A helical glutamate, flanked by leucines, is the most distinctive residue of this site on a HIT family protein from the Bacteroidota/Chlorobiota group. The binder is a nanobody, numbered sequentially along its chain, as is the target. All structures here are computer models, and all binding effects are predicted from them rather than measured.

Target sequence: MKKEDCIFCNIESGAIILNNEMGFVIKDKYPQSKGHLLIIPNDHYENYFDLPEDIRNSLWDLADKAKLLCDSELSPPGYNININNGRSAGQIVMHAHIHLIPRYAK

Starting nanobody: QVQLVESGGGVVQPGRSLRLSCAASGFPIGSYRMGWYRQAPGKQRELVASIGVLGDRTNYADSVKGRFTISRDNSKNTMYLQMNSLKPEDTAVYYCARMQLKVRRPTYTVDYWGQGTQVTVSS

Computed backbone of the complex, before any changes:
Amino acid sequence: MKKEDCIFCNIESGAIILNNEMGFVIKDKYPQSKGHLLIIPNDHYENYFDLPEDIRNSLWDLADKAKLLCDSELSPPGYNININNGRSAGQIVMHAHIHLIPRYAK
Amino acid sequence: QVQLVESGGGVVQPGRSLRLSCAASGFPIGSYRMGWYRQAPGKQRELVASIGVLGDRTNYADSVKGRFTISRDNSKNTMYLQMNSLKPEDTAVYYCARMQLKVRRPTYTVDYWGQGTQVTVSS
Repeated sequence: MKKEDCIFCNIESGAIILNNEMGFVIKDKYPQSKGHLLIIPNDHYENYFDLPEDIRNSLWDLADKAKLLCDSELSPPGYNININNGRSAGQIVMHAHIHLIPRYAK
Repeated sequence: QVQLVESGGGVVQPGRSLRLSCAASGFPIGSYRMGWYRQAPGKQRELVASIGVLGDRTNYADSVKGRFTISRDNSKNTMYLQMNSLKPEDTAVYYCARMQLKVRRPTYTVDYWGQGTQVTVSS
């Protein structure tokens, strides 16, 4: 299920660095840190809480792979995982996505 | 269909330079860790240089550090190896490689190889 005017529904294949049956990983266009990744379902759902269980589980499998990629290339000592649900929580693109944000020593 | 085609090999004198190219097709080169390997006669194939997916992190074999530079141009779907100050010990067939991260261990294996290009450094 896709929307024509949604940027995450219409991602260029060349931007995808990992994927599985139900989702994909891209670099954040406006990263909070080096290696900031987005884990995004193929289908359009606005809110994380609207995701079917199988899609939700698939995204976390993909997040594990994304973390391994960051480990192997950047070796960050820590990570934040963030999900903005709704405009009041700072969600700007209304297509559910998980932020994986590497964090480095302060 | 994944293809990797090397070019730029040849015969050169010690101290000279060569630039190898690897033209990729069937996949976007910027989405994979890419590497250059070499195999000298009677020796095992060894990693020479690699370039990662996140940022411009590069790794080099100790024997080539400071002399070789790996790079890629995602708009041309091409990877390069600039080889300066060549030595007779650099004589080998050079292979372009696409590398895949193992799911259970943060290690890479090669899933596709190019055909190779011969580099010969001799006086």

That glutamate, the target's Glu73, initially forms a salt bridge with the binder's Arg33 in CDR1 and hydrogen bonds with Val53, Leu54 and Arg57 in CDR2 and Tyr108 in CDR3. Nearby, the binder's Leu54 and Leu101 rest against the target's leucines. Each trial mutates the best design so far and is compared with it.

The P28S, V53D, R57Y variant is predicted to be a far weaker binder than the starting design. Originally, Pro28 touches the target's Gly14, Val53 its Ile17 and Arg57 its Glu73. The variant cannot be placed reliably, though a charged aspartate beside nonpolar Ile17 is a plausible liability.

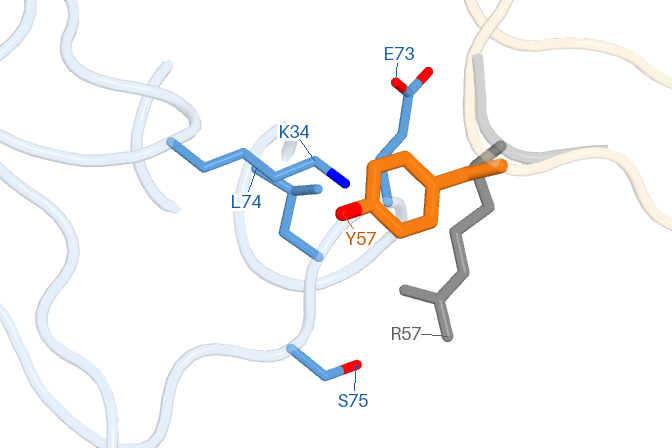
R57Y, laid onto the earlier pose near target Lys34, Glu73 and Leu74, with the old side chain gray, the new one orange and the target's residues blue. Only one of the repeated predictions is pictured each time, with dashes for its possible hydrogen bonds; the discussion ignores those that don't recur across predictions.

Given S31Q and L54Y, the binder is predicted to bind worse. Ser31 normally hydrogen-bonds to the backbone of target Ile16, while Leu54 nestles among the target's Leu69, Cys70, Glu73 and Leu74. Both replacements are larger and may crowd these spots, but the resulting pose is uncertain.

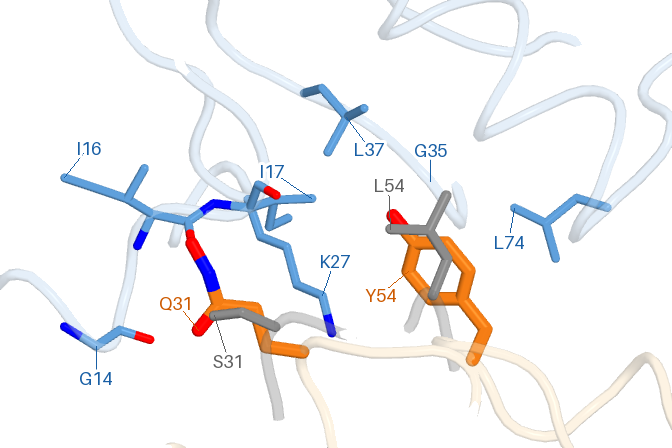
L54Y and S31Q, with target Gly14, Ile16, Ile17 and Leu74.

Introducing P28Y, V53G and R57E greatly impairs predicted binding. No dependable model emerges, but glycine removes the side chain that meets target Ile17, and glutamate could repel target Glu73.

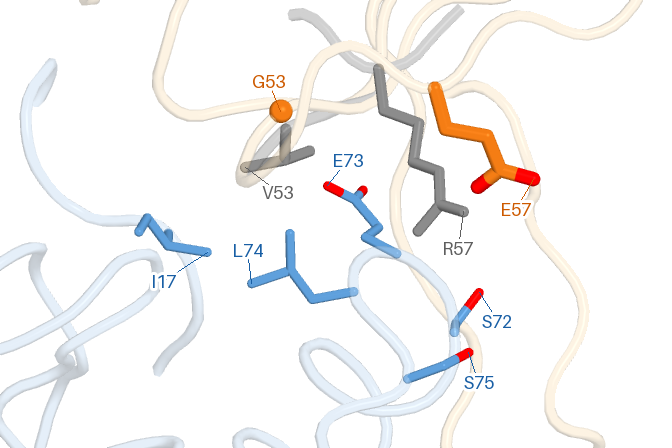
V53G and R57E, with target Ile17, Glu73 and Leu74.

With G52D, L54V and R57Y, the binder is expected to bind much less tightly. Its Gly52 only grazes target Glu73, so aspartate might bring like charges together, while valine shortens the reach of position 54. Without a trustworthy pose, both explanations remain conjecture.

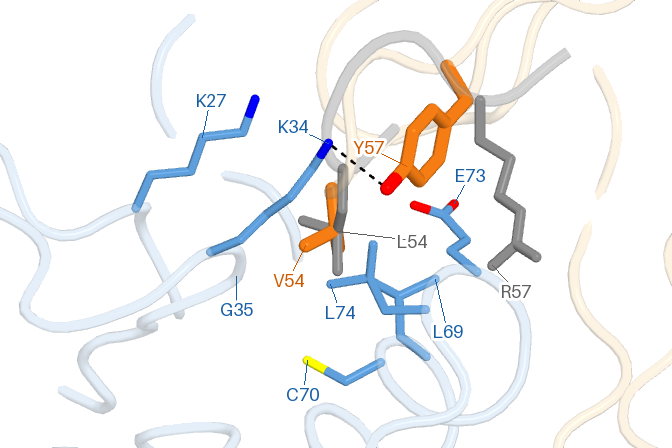
L54V and R57Y, with target Leu69, Cys70, Glu73 and Leu74.

The V53N, R57M variant is computed to be a far weaker binder. Asparagine puts a polar amide where valine meets target Ile17, and methionine cannot reproduce arginine's hydrogen bond to the target backbone. Where the new side chains settle is unclear.

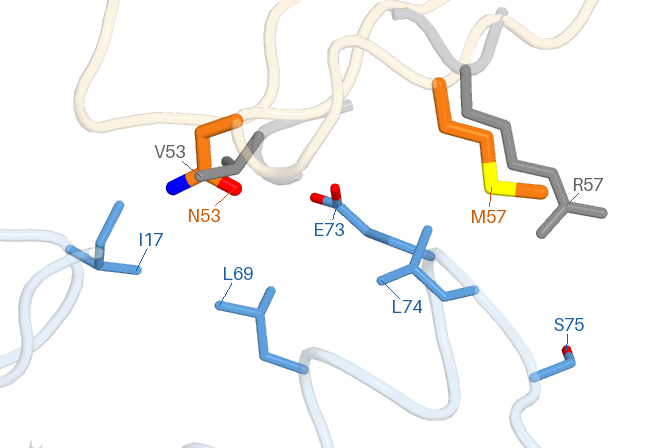
V53N and R57M, with target Ile17, Leu69 and Glu73.

If the binder is given R33A, R57I and V103E, it is predicted to bind about the same. Ala33 gives up the salt bridge to target Glu73, Ile57 moves to target Leu74, and position 103 still only brushes target Lys65. The binder's Pro106 also gains contact with target Leu68, so new nonpolar packing may offset the lost polar bonds. The starting design stays the best so far.

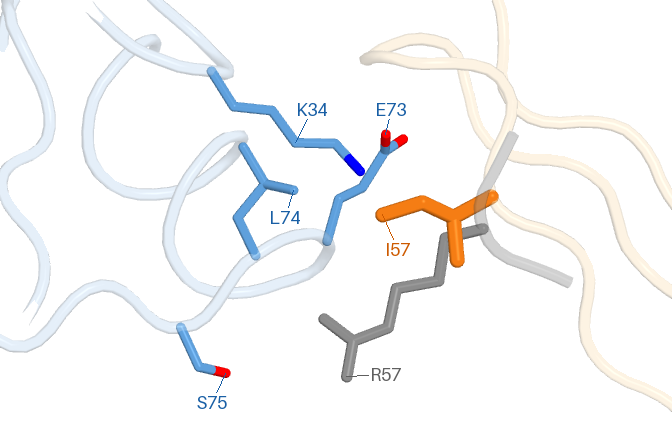
R57I, with target Lys34, Glu73 and Leu74.

Together, S31K and G52S sharply impair modelled binding. Lysine may be too long to repeat serine's bond to the backbone of target Ile16, and replacing glycine could strain CDR2. The pose is too uncertain to tell.

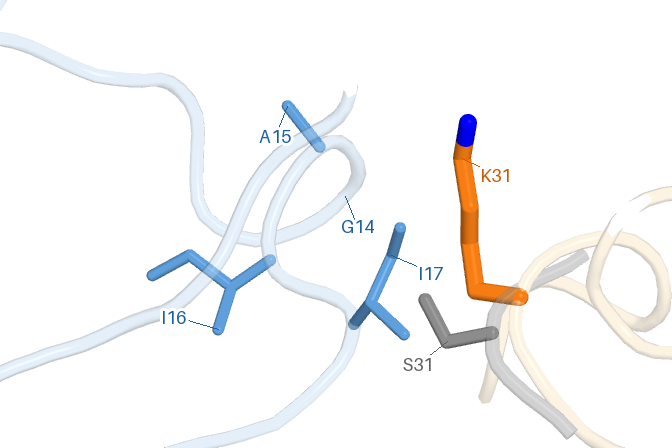
S31K, with target Gly14, Ala15, Ile16 and Ile17.

With P28T and R57Y, the binder is expected to bind more tightly, and both mutations are carried forward. Thr28 keeps the contact with target Gly14, and Tyr57 lies against target Glu73 without arginine's hydrogen bond. The binder also loses Arg33's salt bridge and Tyr108's packing against target Ser72, so the contacts do not explain the gain. The result does suggest that the earlier R57Y variants suffered from their other mutations.

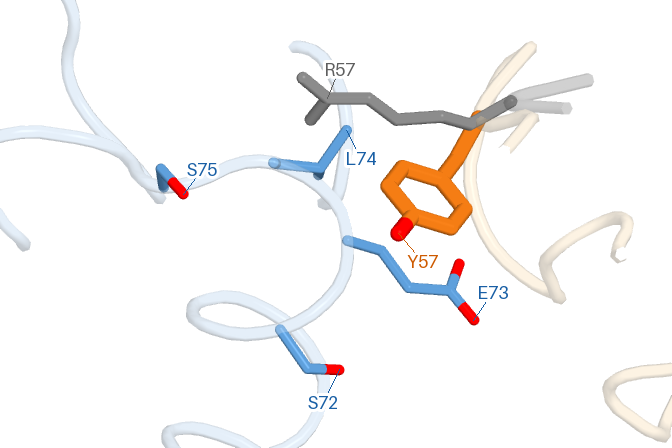
R57Y, with target Ser72, Glu73 and Leu74.

The S31P, Y57W variant is predicted to be far weaker than the best design so far. Proline cannot donate the hydrogen bond that Ser31 now makes to the backbone of target Gly14, and tryptophan may be too bulky beside target Glu73. No reliable pose distinguishes these possibilities.

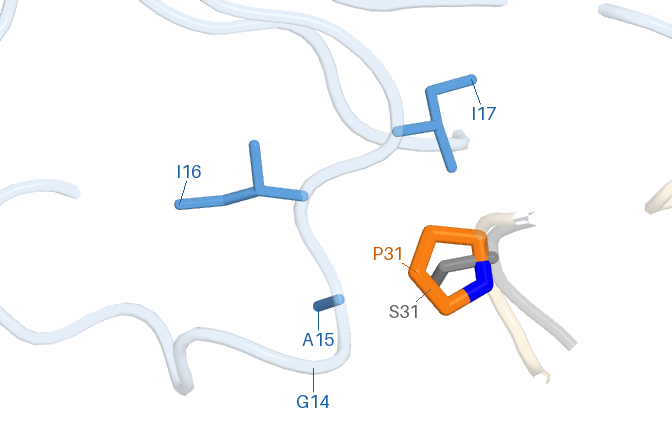
S31P, laid onto the earlier pose near target Gly14, Ile16 and Ile17.

Given G55D, V103K and Y108W, the binder is predicted to bind better, and all three are kept. Asp55 rests against target Lys34, which glycine hardly reached, pairing opposite charges. Trp108 preserves tyrosine's hydrogen bond to target Ser72 and adds packing against that residue and Leu69, as suits a broader ring. Lys103 loses valine's contact with target Lys65 and finds no steady partner, while the binder's Arg33 gains a hydrogen bond to Ser72. No single mutation can claim the credit.

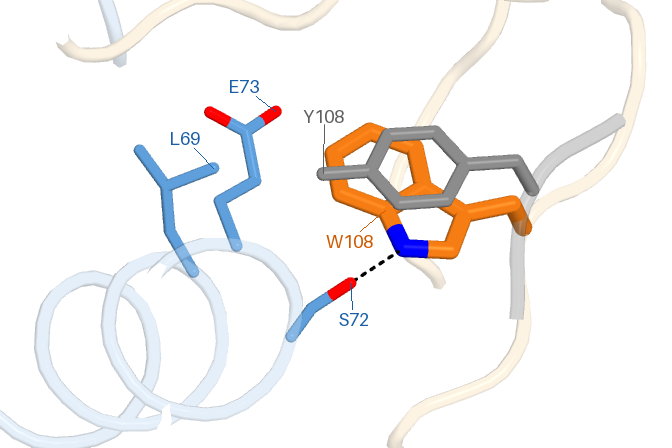
Y108W, with target Leu69, Ser72 and Glu73.

Introducing T28P, S31G and V53A severely impairs predicted binding and leaves the pose unresolved. Proline merely restores the starting residue beside target Gly14. Glycine, however, lacks the hydroxyl that Ser31 offers the target backbone, and alanine would probably cover less of target Ile17 and Leu69 than Val53 does.

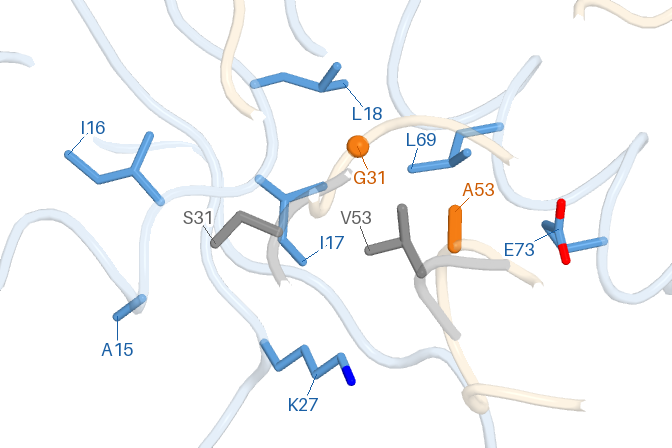
V53A and S31G, with target Ile16, Ile17, Leu69 and Glu73.

With L54V alone, the binder is expected to bind much less tightly. Valine keeps the backbone hydrogen bond to target Glu73 and the contact with Leu69, but exchanges the target's Cys70 and Leu74 for packing against Gly35 and Glu73. The binder's Asp55 picks up Leu74, while its Arg33 loses the bond to target Ser72 and its Tyr57 leaves Glu73. Leucine's extra length apparently fills this hydrophobic patch and helps seat its neighbours.

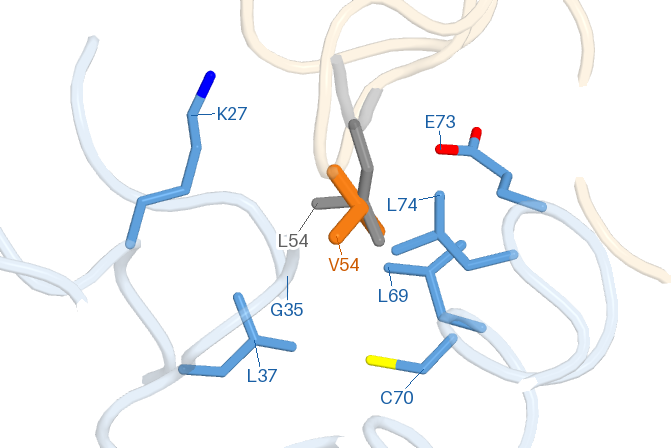
L54V, with target Gly35, Leu69, Cys70, Glu73 and Leu74.

The T107L variant is computed to be a far stronger binder and becomes the best design so far. Neither threonine nor leucine makes lasting contact with the target. Yet the binder's Leu101 gains a backbone hydrogen bond to target Lys65, and its Lys103 now lies along Lys65 and forms a salt bridge with target Asp61. The effect is presumably indirect, perhaps through the shape of CDR3.

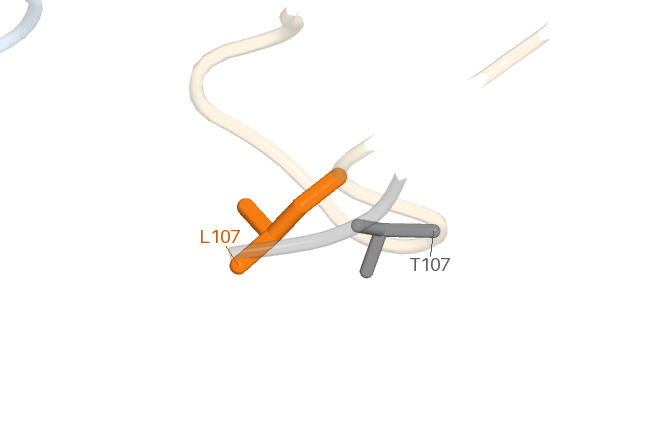
T107L, with no target residue close enough to draw.

If the binder is given R33V and K103I, it is predicted to bind far worse. In the best design so far, Arg33 bonds to target Ser72 and again forms a salt bridge with Glu73, while Lys103 pairs with target Asp61 and Asp64. Val33 scarcely reaches the target, and Ile103 retains only packing against target Lys65. The binder's Val53 also loses target Ile17, and its Leu101 loses the bond to Lys65. Lost charge pairing is a likely cause, although an earlier variant without Arg33 held level.

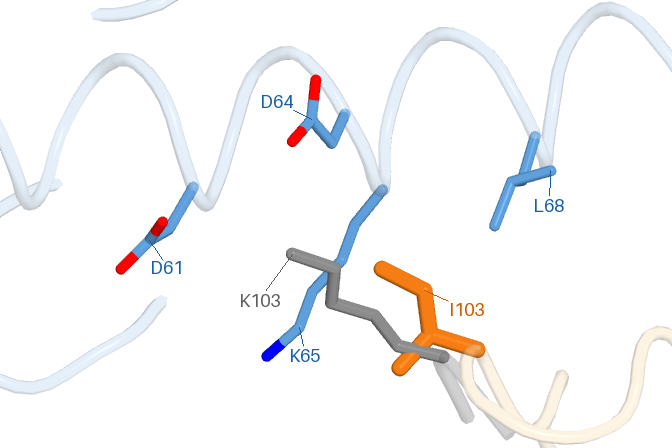
K103I, with target Asp61, Asp64, Lys65 and Leu68.

When introduced together, S31K and R33S greatly impair modelled binding. They replace both the serine that bonds to the backbone of target Gly14 and the arginine that engages target Ser72 and Glu73. CDR1 may lose its hold, though the variant cannot be positioned with confidence.

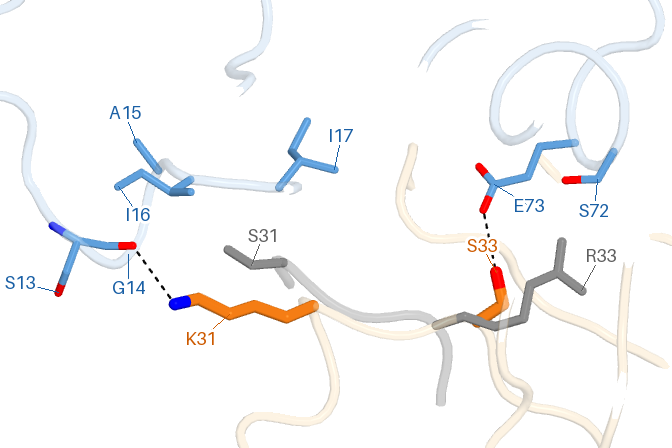
S31K and R33S, with target Gly14, Ile16, Ser72 and Glu73.

With Y57R and W108Y, both returns to starting residues, the binder is expected to bind much less tightly. Arg57 regains its hydrogen bond to the backbone of target Glu73, and Tyr108 keeps one to target Ser72. However, these positions lose their packing against the target's Leu69, Ser72 and Glu73, and the binder's Arg33 loses its Ser72 bond and Glu73 packing. Covering this helix seems to matter more than the recovered hydrogen bond.

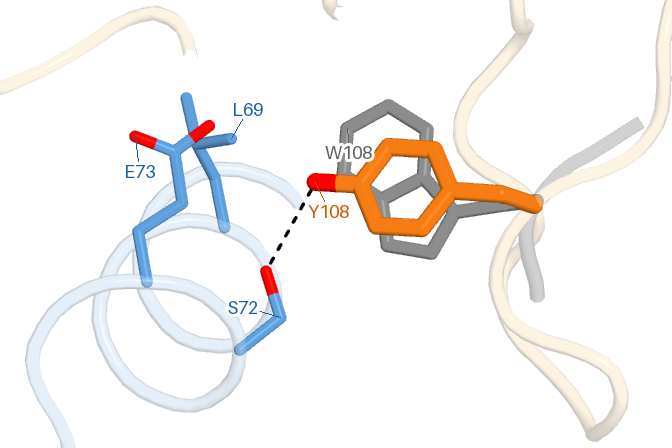
W108Y, with target Leu69, Ser72 and Glu73.

The V53Y, L101D variant is predicted to be a far weaker binder. Its pose is unreliable, but tyrosine may overfill valine's place by target Ile17, and aspartate puts a charge where Leu101 covers the target's Leu68 and Leu69.

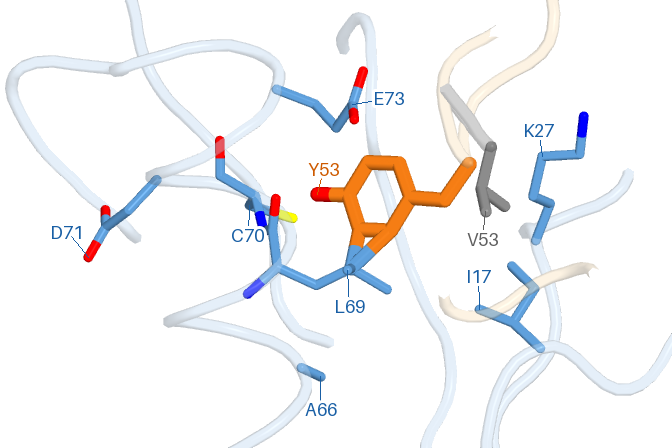
V53Y, with target Ile17, Lys27, Leu69 and Glu73.

The best design overall carries P28T, G55D, R57Y, V103K, T107L and Y108W. It has a confidently modelled interface and is predicted to bind far better than the start.

Final nanobody: QVQLVESGGGVVQPGRSLRLSCAASGFTIGSYRMGWYRQAPGKQRELVASIGVLDDYTNYADSVKGRFTISRDNSKNTMYLQMNSLKPEDTAVYYCARMQLKKRRPLWTVDYWGQGTQVTVSS

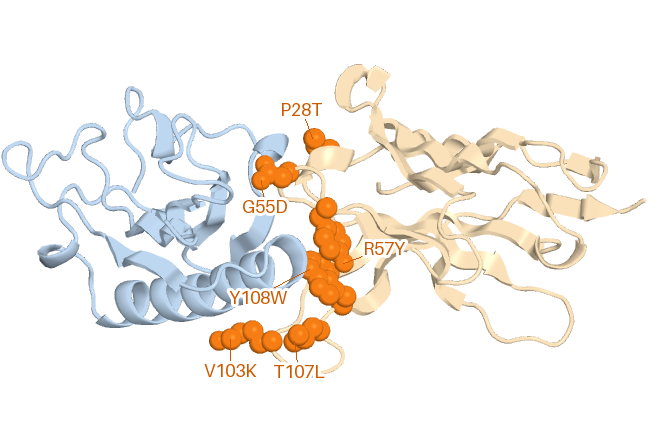
The final complex, with the target pale blue, the binder pale orange and the mutated side chains as orange spheres.

For this target, the predictions favor an aliphatic core on the binder: Val53 against target Ile17, Leu54 against target Leu69, Cys70 and Leu74, and Leu101 against target Leu68 and Leu69. Around the target's Ser72 and Glu73, they favor the binder's Arg33 with the aromatic Tyr57 and Trp108. At the edges, they favor small polar Thr28 and Ser31 by target Gly14, acidic Asp55 by target Lys34, and basic Lys103 by target Asp61 and Asp64, with the binder's Leu107 apparently helping indirectly. Only the preferences at positions 54 and 107 rest on single mutations. The predictions argue against shortening Leu54 to valine and, more tentatively, against replacing Ser31 or Val53, putting charge into the core, or removing the positive charges at 33 and 103 together.